User: What surface of this bacterial Gcp-like domain-containing protein does the 94-residue minibinder cover?

Target: MHLFLDSTNNTQVIIRLGDKEFVNHVDSPRNQDVFGFLLSCLAQENLKQEDITEVEVNPGPGSFTGTRIGVTIANALGFALGIPVNGQKNPVEPIYSSPPSISSQKKV

Starting binder: DSDSDYTIVILFLDKKRPLVLIPFFDEEDDDDDVHFVAVVPEKYAKRLKRALGPEVEVIPVKNEEELEDKLRSIFKSPKDAEEAIEKVRKELAQ

Predicted structure:
Amino acid sequence: MHLFLDSTNNTQVIIRLGDKEFVNHVDSPRNQDVFGFLLSCLAQENLKQEDITEVEVNPGPGSFTGTRIGVTIANALGFALGIPVNGQKNPVEPIYSSPPSISSQKKV
Amino acid sequence: DSDSDYTIVILFLDKKRPLVLIPFFDEEDDDDDVHFVAVVPEKYAKRLKRALGPEVEVIPVKNEEELEDKLRSIFKSPKDAEEAIEKVRKELAQ
């Protein structure tokens, strides 16, 4: 089963299992249980994580935190299942549209 | 202060245990203070660090007690730490 995961948008998570698409609409990434949504999609299709043979993830650009969550899940699945992510053996790296968040919140 | 913007990813990487992710982070999209941490069984830590890449801090633990201690040290808010621990306990009980 081919898995596609896209969490680059703050308001939704997209999962595709083969030719079926699932969309979970959320108010913010903090309220987003991306992994729990994946498990529910697999359950609806009578699938287990072990049935996944290929992982594709949208590496961005997009939401800084949402993209990192999706890429981290995909890389972890690739490791656990021994399968490629985005057709590669090495981990997928997020593509950012903005700098890291640490610099915007400092009390100097 | 403003350093409570963490996302915690807890990964149990064997065929008997599901992958567990705990997304705790601020809703601010331009906030650069997000930290990704994976707290995982010691035997998987090196290989998982290579698989997750440089942006995720991998912290090895020996057991569930050490896991919970690490969660309490990662979060500066005791409330946030206890919420994370409760979620982990629920995932492990499944």

Model: It covers a mostly helical face, where the target's hydrophobic Phe35, Ile69, Ile73, Ala76, Leu77 and Phe79 lie alongside its charged Arg30 and Arg68. The binder lays strands across this patch and rests its first helix against target Phe79. All structures and binding effects here are computed predictions, not laboratory measurements.

User: The first trial is Leu19Ile, in the binder's second strand. What happens?

Model: Predicted binding is about the same, so Leu19 stays. Either isomer touches target Phe35, Ala76 and Leu77. Binder Val34 loses its backbone hydrogen bond to target Arg68, at no evident cost.

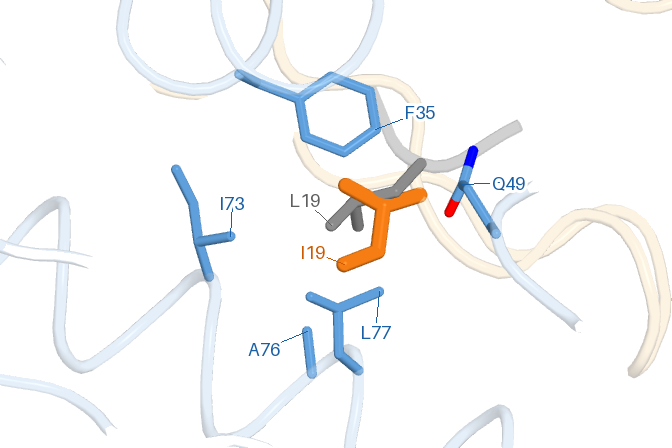
Leu19Ile is shown with the old side chain gray, the new one orange, and target Phe35, Gln49, Ile73, Ala76 and Leu77 blue. Here and below, any dashes link polar atoms that lie close in one sampled model; some don't hold up in repeat predictions, and the text doesn't count them.

User: What about Pro23Ile, in the same strand?

Model: It is a far better predicted binder and becomes the best design so far. Proline makes no lasting contact, whereas isoleucine nestles against target Ile69 and Ile73. The binder also shifts: its Asp5 forms a salt bridge with target Arg30, its Val9 meets target Phe35 and Ile73, and its Leu19 loses its contacts. Isoleucine probably helps by covering hydrophobic surface and suiting a strand better than proline, though the shift may contribute too.

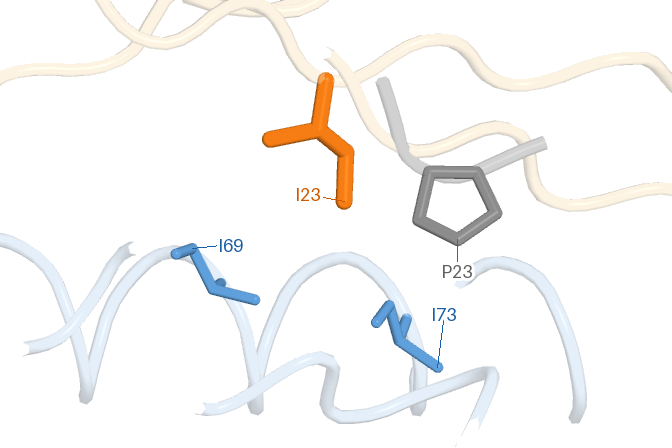
Pro23Ile appears beside target Ile69 and Ile73, with the old binder laid onto the new pose.

User: And Val34Ile, in the third strand?

Model: It is level with the best design so far, which keeps valine. Both residues touch target Thr65 and Ile69, and isoleucine trades the backbone hydrogen bond to target Arg68 for packing against it.

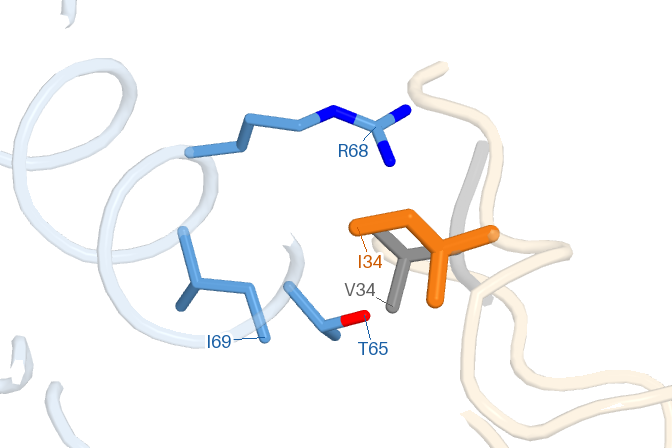
Val34Ile is shown with target Thr65, Arg68 and Ile69.

User: How does Ala51Val fare in the first helix?

Model: It is expected neither to help nor to hurt, and is not kept. Valine retains alanine's contact with target Phe79 and also reaches target Asn75, to no clear benefit.

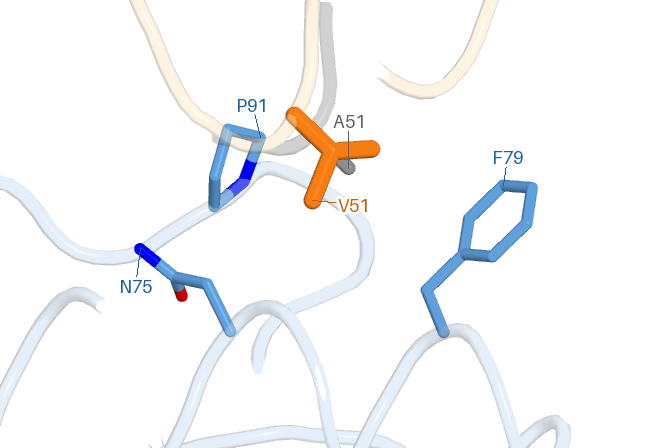
Ala51Val appears with target Asn75, Phe79 and Pro91.

User: What does Phe25Met do in the second strand?

Model: The prediction hardly moves, so Phe25 remains. Its ring lies against target Arg30 and Ile69, while methionine touches only Arg30, suggesting that reaching Ile69 from here is dispensable.

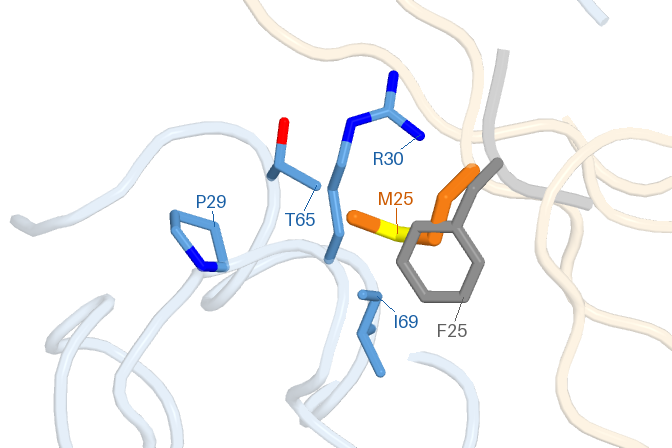
Phe25Met is drawn with target Pro29, Arg30, Thr65 and Ile69.

User: And Thr7Gln, in the first strand?

Model: This design is predicted to bind better and becomes the best design so far, carrying Gln7 along with Ile23. Threonine only grazes target Asp33, but glutamine hydrogen-bonds to the backbone of target Arg30. Its extra length probably brings a polar group within reach of the target.

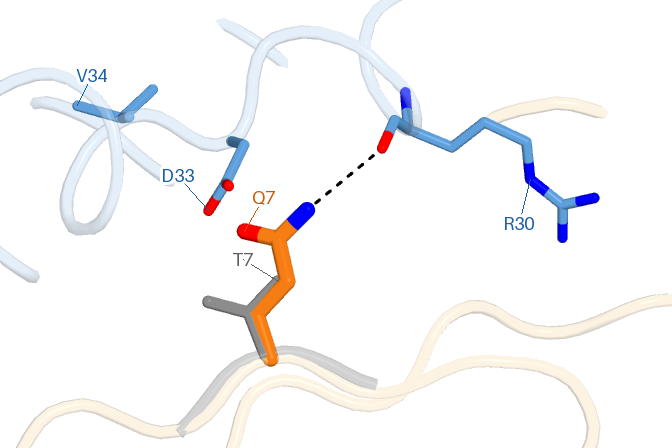
Thr7Gln is shown with target Arg30, Asp33 and Val34.

User: What comes of Phe36His, in the third strand?

Model: It is a far poorer predicted binder and is dropped. Phenylalanine rests against target Arg68, Ile69 and Thr72, and histidine loses Arg68. The backbone hydrogen bond between binder Ile10 and target Gln49 also disappears. A smaller, more polar ring seems to fill this site less well.

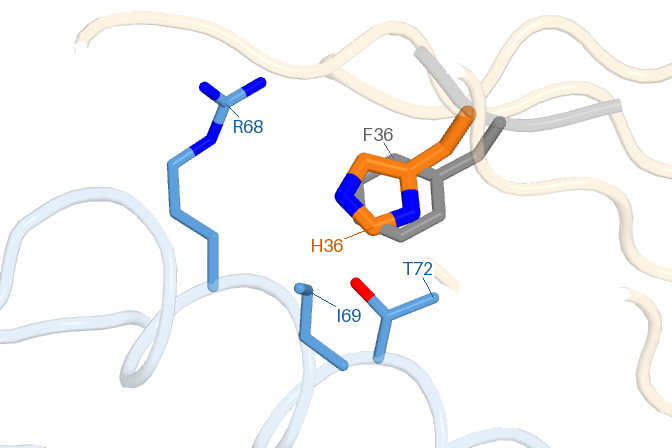
Phe36His appears with target Arg68, Ile69 and Thr72.

User: Back in the first helix, what about Ala51Gln?

Model: The two designs are comparable by the score, and alanine stays. Glutamine keeps the contact with target Phe79, leans on target Asn75 and hydrogen-bonds to its backbone. The contacts do not explain why this brings no gain.

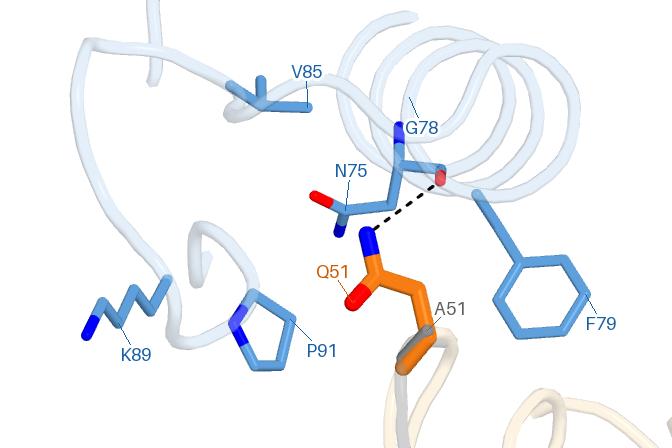
Ala51Gln is drawn with target residues including Asn75, Phe79 and Pro91.

User: How does Leu13Ile do in the first strand?

Model: Expected binding is essentially unchanged, so leucine remains. Both side chains cover target Phe79 and Ala80, which apparently accept either shape.

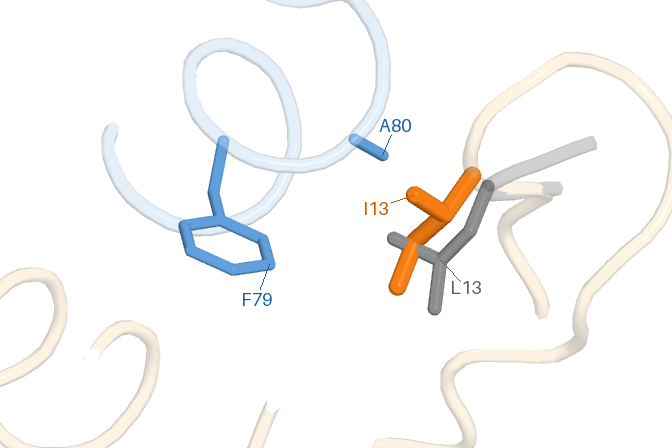
Leu13Ile is shown beside target Phe79 and Ala80.

User: And Tyr44Asp, in the first helix?

Model: This trial is roughly a tie, leaving Tyr44 in place. Aspartate touches target Phe79 as tyrosine does, so an aromatic ring seems unnecessary here.

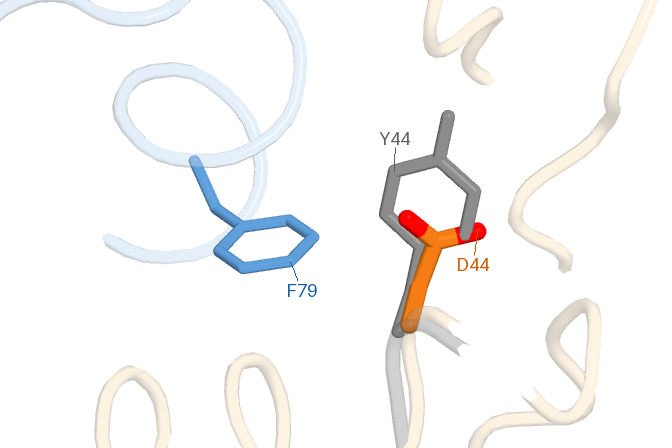
Tyr44Asp appears next to target Phe79.

User: What happens with Asp32Trp, in a binder loop?

Model: Predicted binding holds steady, and the swap is not adopted. Tryptophan adds packing against target Arg30, while the hydrogen bond to target Thr65 persists, plausibly because it uses the binder's backbone.

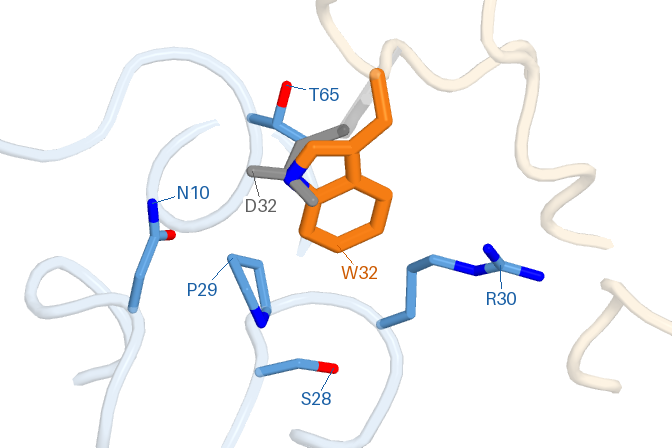
Asp32Trp is drawn with target residues including Pro29, Arg30 and Thr65.

User: What about Phe36Glu, in the third strand?

Model: It is inferior by the score, so Phe36 stays. Glutamate still touches target Arg68 and Thr72, adding a salt bridge to the former and a hydrogen bond to the latter, but it loses target Ile69. Other contacts rearrange: binder Ile23 leaves target Ile73, for example, and binder Gln7 moves its hydrogen bond from target Arg30 to target Val34. The new polar bonds may partly offset lost hydrophobic packing, which would explain a milder setback than with histidine.

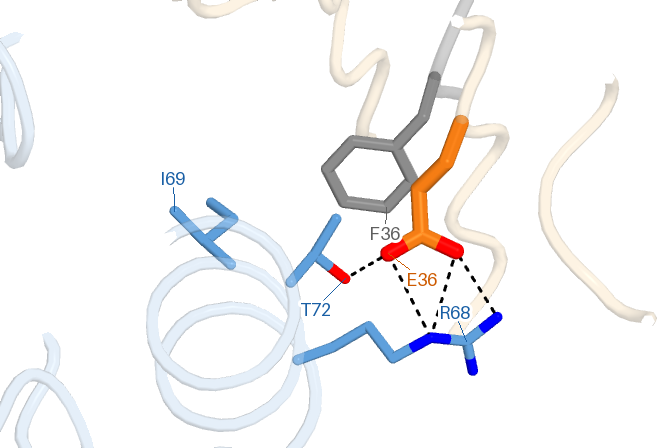
Phe36Glu is shown with target Arg68, Ile69 and Thr72.

User: And Arg50Glu, in the first helix?

Model: Reversing the charge has little predicted effect, and arginine is retained. Either residue merely brushes target Pro91.

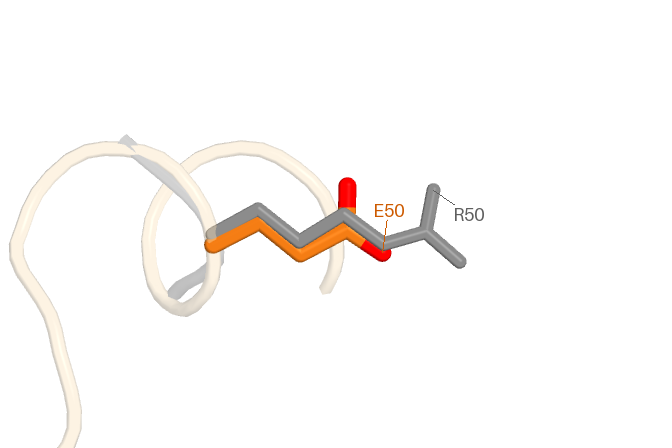
Arg50Glu is shown with no target residue near enough to draw.

User: How does Gln7Lys fare in the first strand?

Model: It is predicted to bind about equally well, so glutamine stays. Lysine gives up the hydrogen bond to target Arg30 and lies against target Asp33. Reach may therefore matter more here than that particular bond.

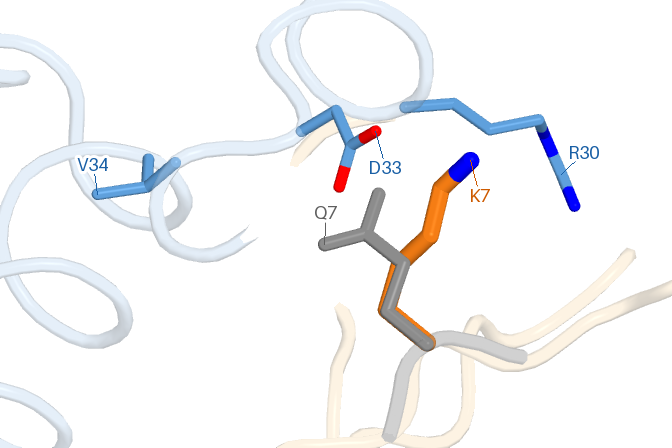
Gln7Lys appears with target Arg30, Asp33 and Val34.

User: What does Val34Lys do in the third strand?

Model: It is expected to hurt greatly and is discarded. Lysine still touches target Thr65 but loses target Ile69 and the backbone hydrogen bond to target Arg68. Binder Gln7 also switches its hydrogen bond from target Arg30 to Gln32. Since Val34Ile loses the Arg68 bond harmlessly, likelier causes are the missing Ile69 contact and a positive charge placed near Arg68.

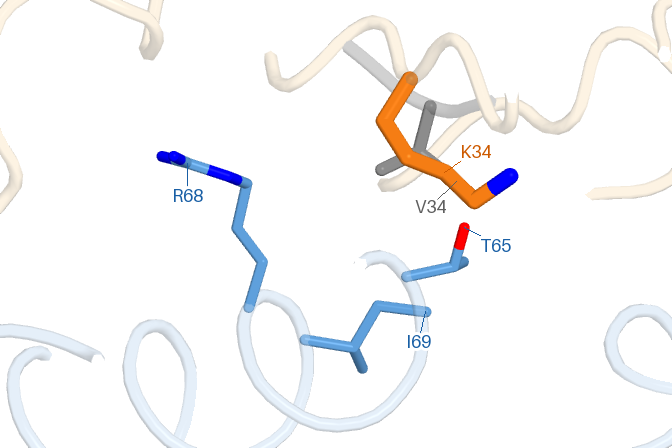
Val34Lys is drawn with target Thr65, Arg68 and Ile69.

User: And Asp5Ser, in the first strand?

Model: It is on a par with the best design so far, which keeps aspartate. Serine only skims target Arg30, losing the salt bridge. A new backbone hydrogen bond between binder Ser4 and that arginine may compensate. The backbone bond to target Gln49 also passes from binder Ile10 to Phe12.

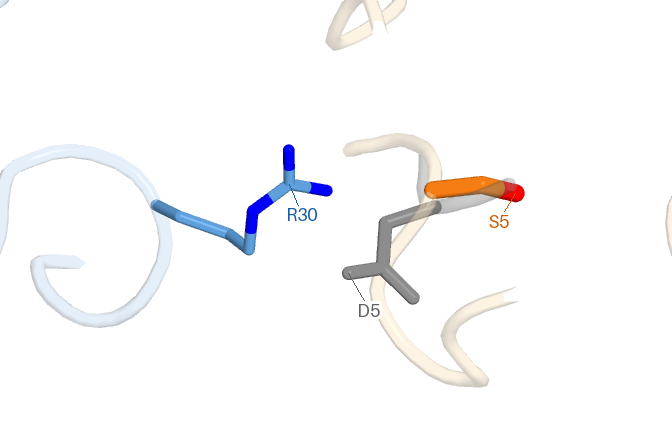
Asp5Ser is shown beside target Arg30.

User: Which design is best overall?

Model: The one carrying Pro23Ile and Thr7Gln. It is far superior to the start by the score, and its interface is predicted with confidence.

Final binder: DSDSDYQIVILFLDKKRPLVLIIFFDEEDDDDDVHFVAVVPEKYAKRLKRALGPEVEVIPVKNEEELEDKLRSIFKSPKDAEEAIEKVRKELAQ

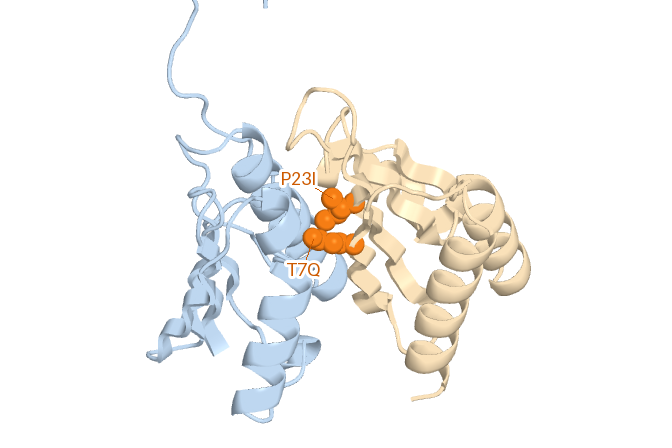
The final complex shows the target in pale blue, the binder in pale orange, and the Pro23Ile and Thr7Gln side chains as orange spheres.

User: So what does this target want from a binder?

Model: The predictions favor hydrophobic strand residues over the target's helices, especially around its Ile69. On the binder, that means isoleucine at 23, valine or isoleucine at 34, and phenylalanine at 36. Binder Val9, Leu11 and Leu13 extend this cover toward target Phe35, Leu77 and Ala80, while the first helix sits against target Phe79.

Among the polar contacts, they favor a long side chain such as glutamine or lysine at binder position 7. Binder Asp5 pairs with target Arg30, though serine does about as well, and binder Asp33 and Glu55 pair with target Arg68. Added contacts at binder positions 32 and 51 bring no predicted gain. The choices to avoid, by these predictions, are proline at 23, lysine at 34, and histidine or glutamate at 36.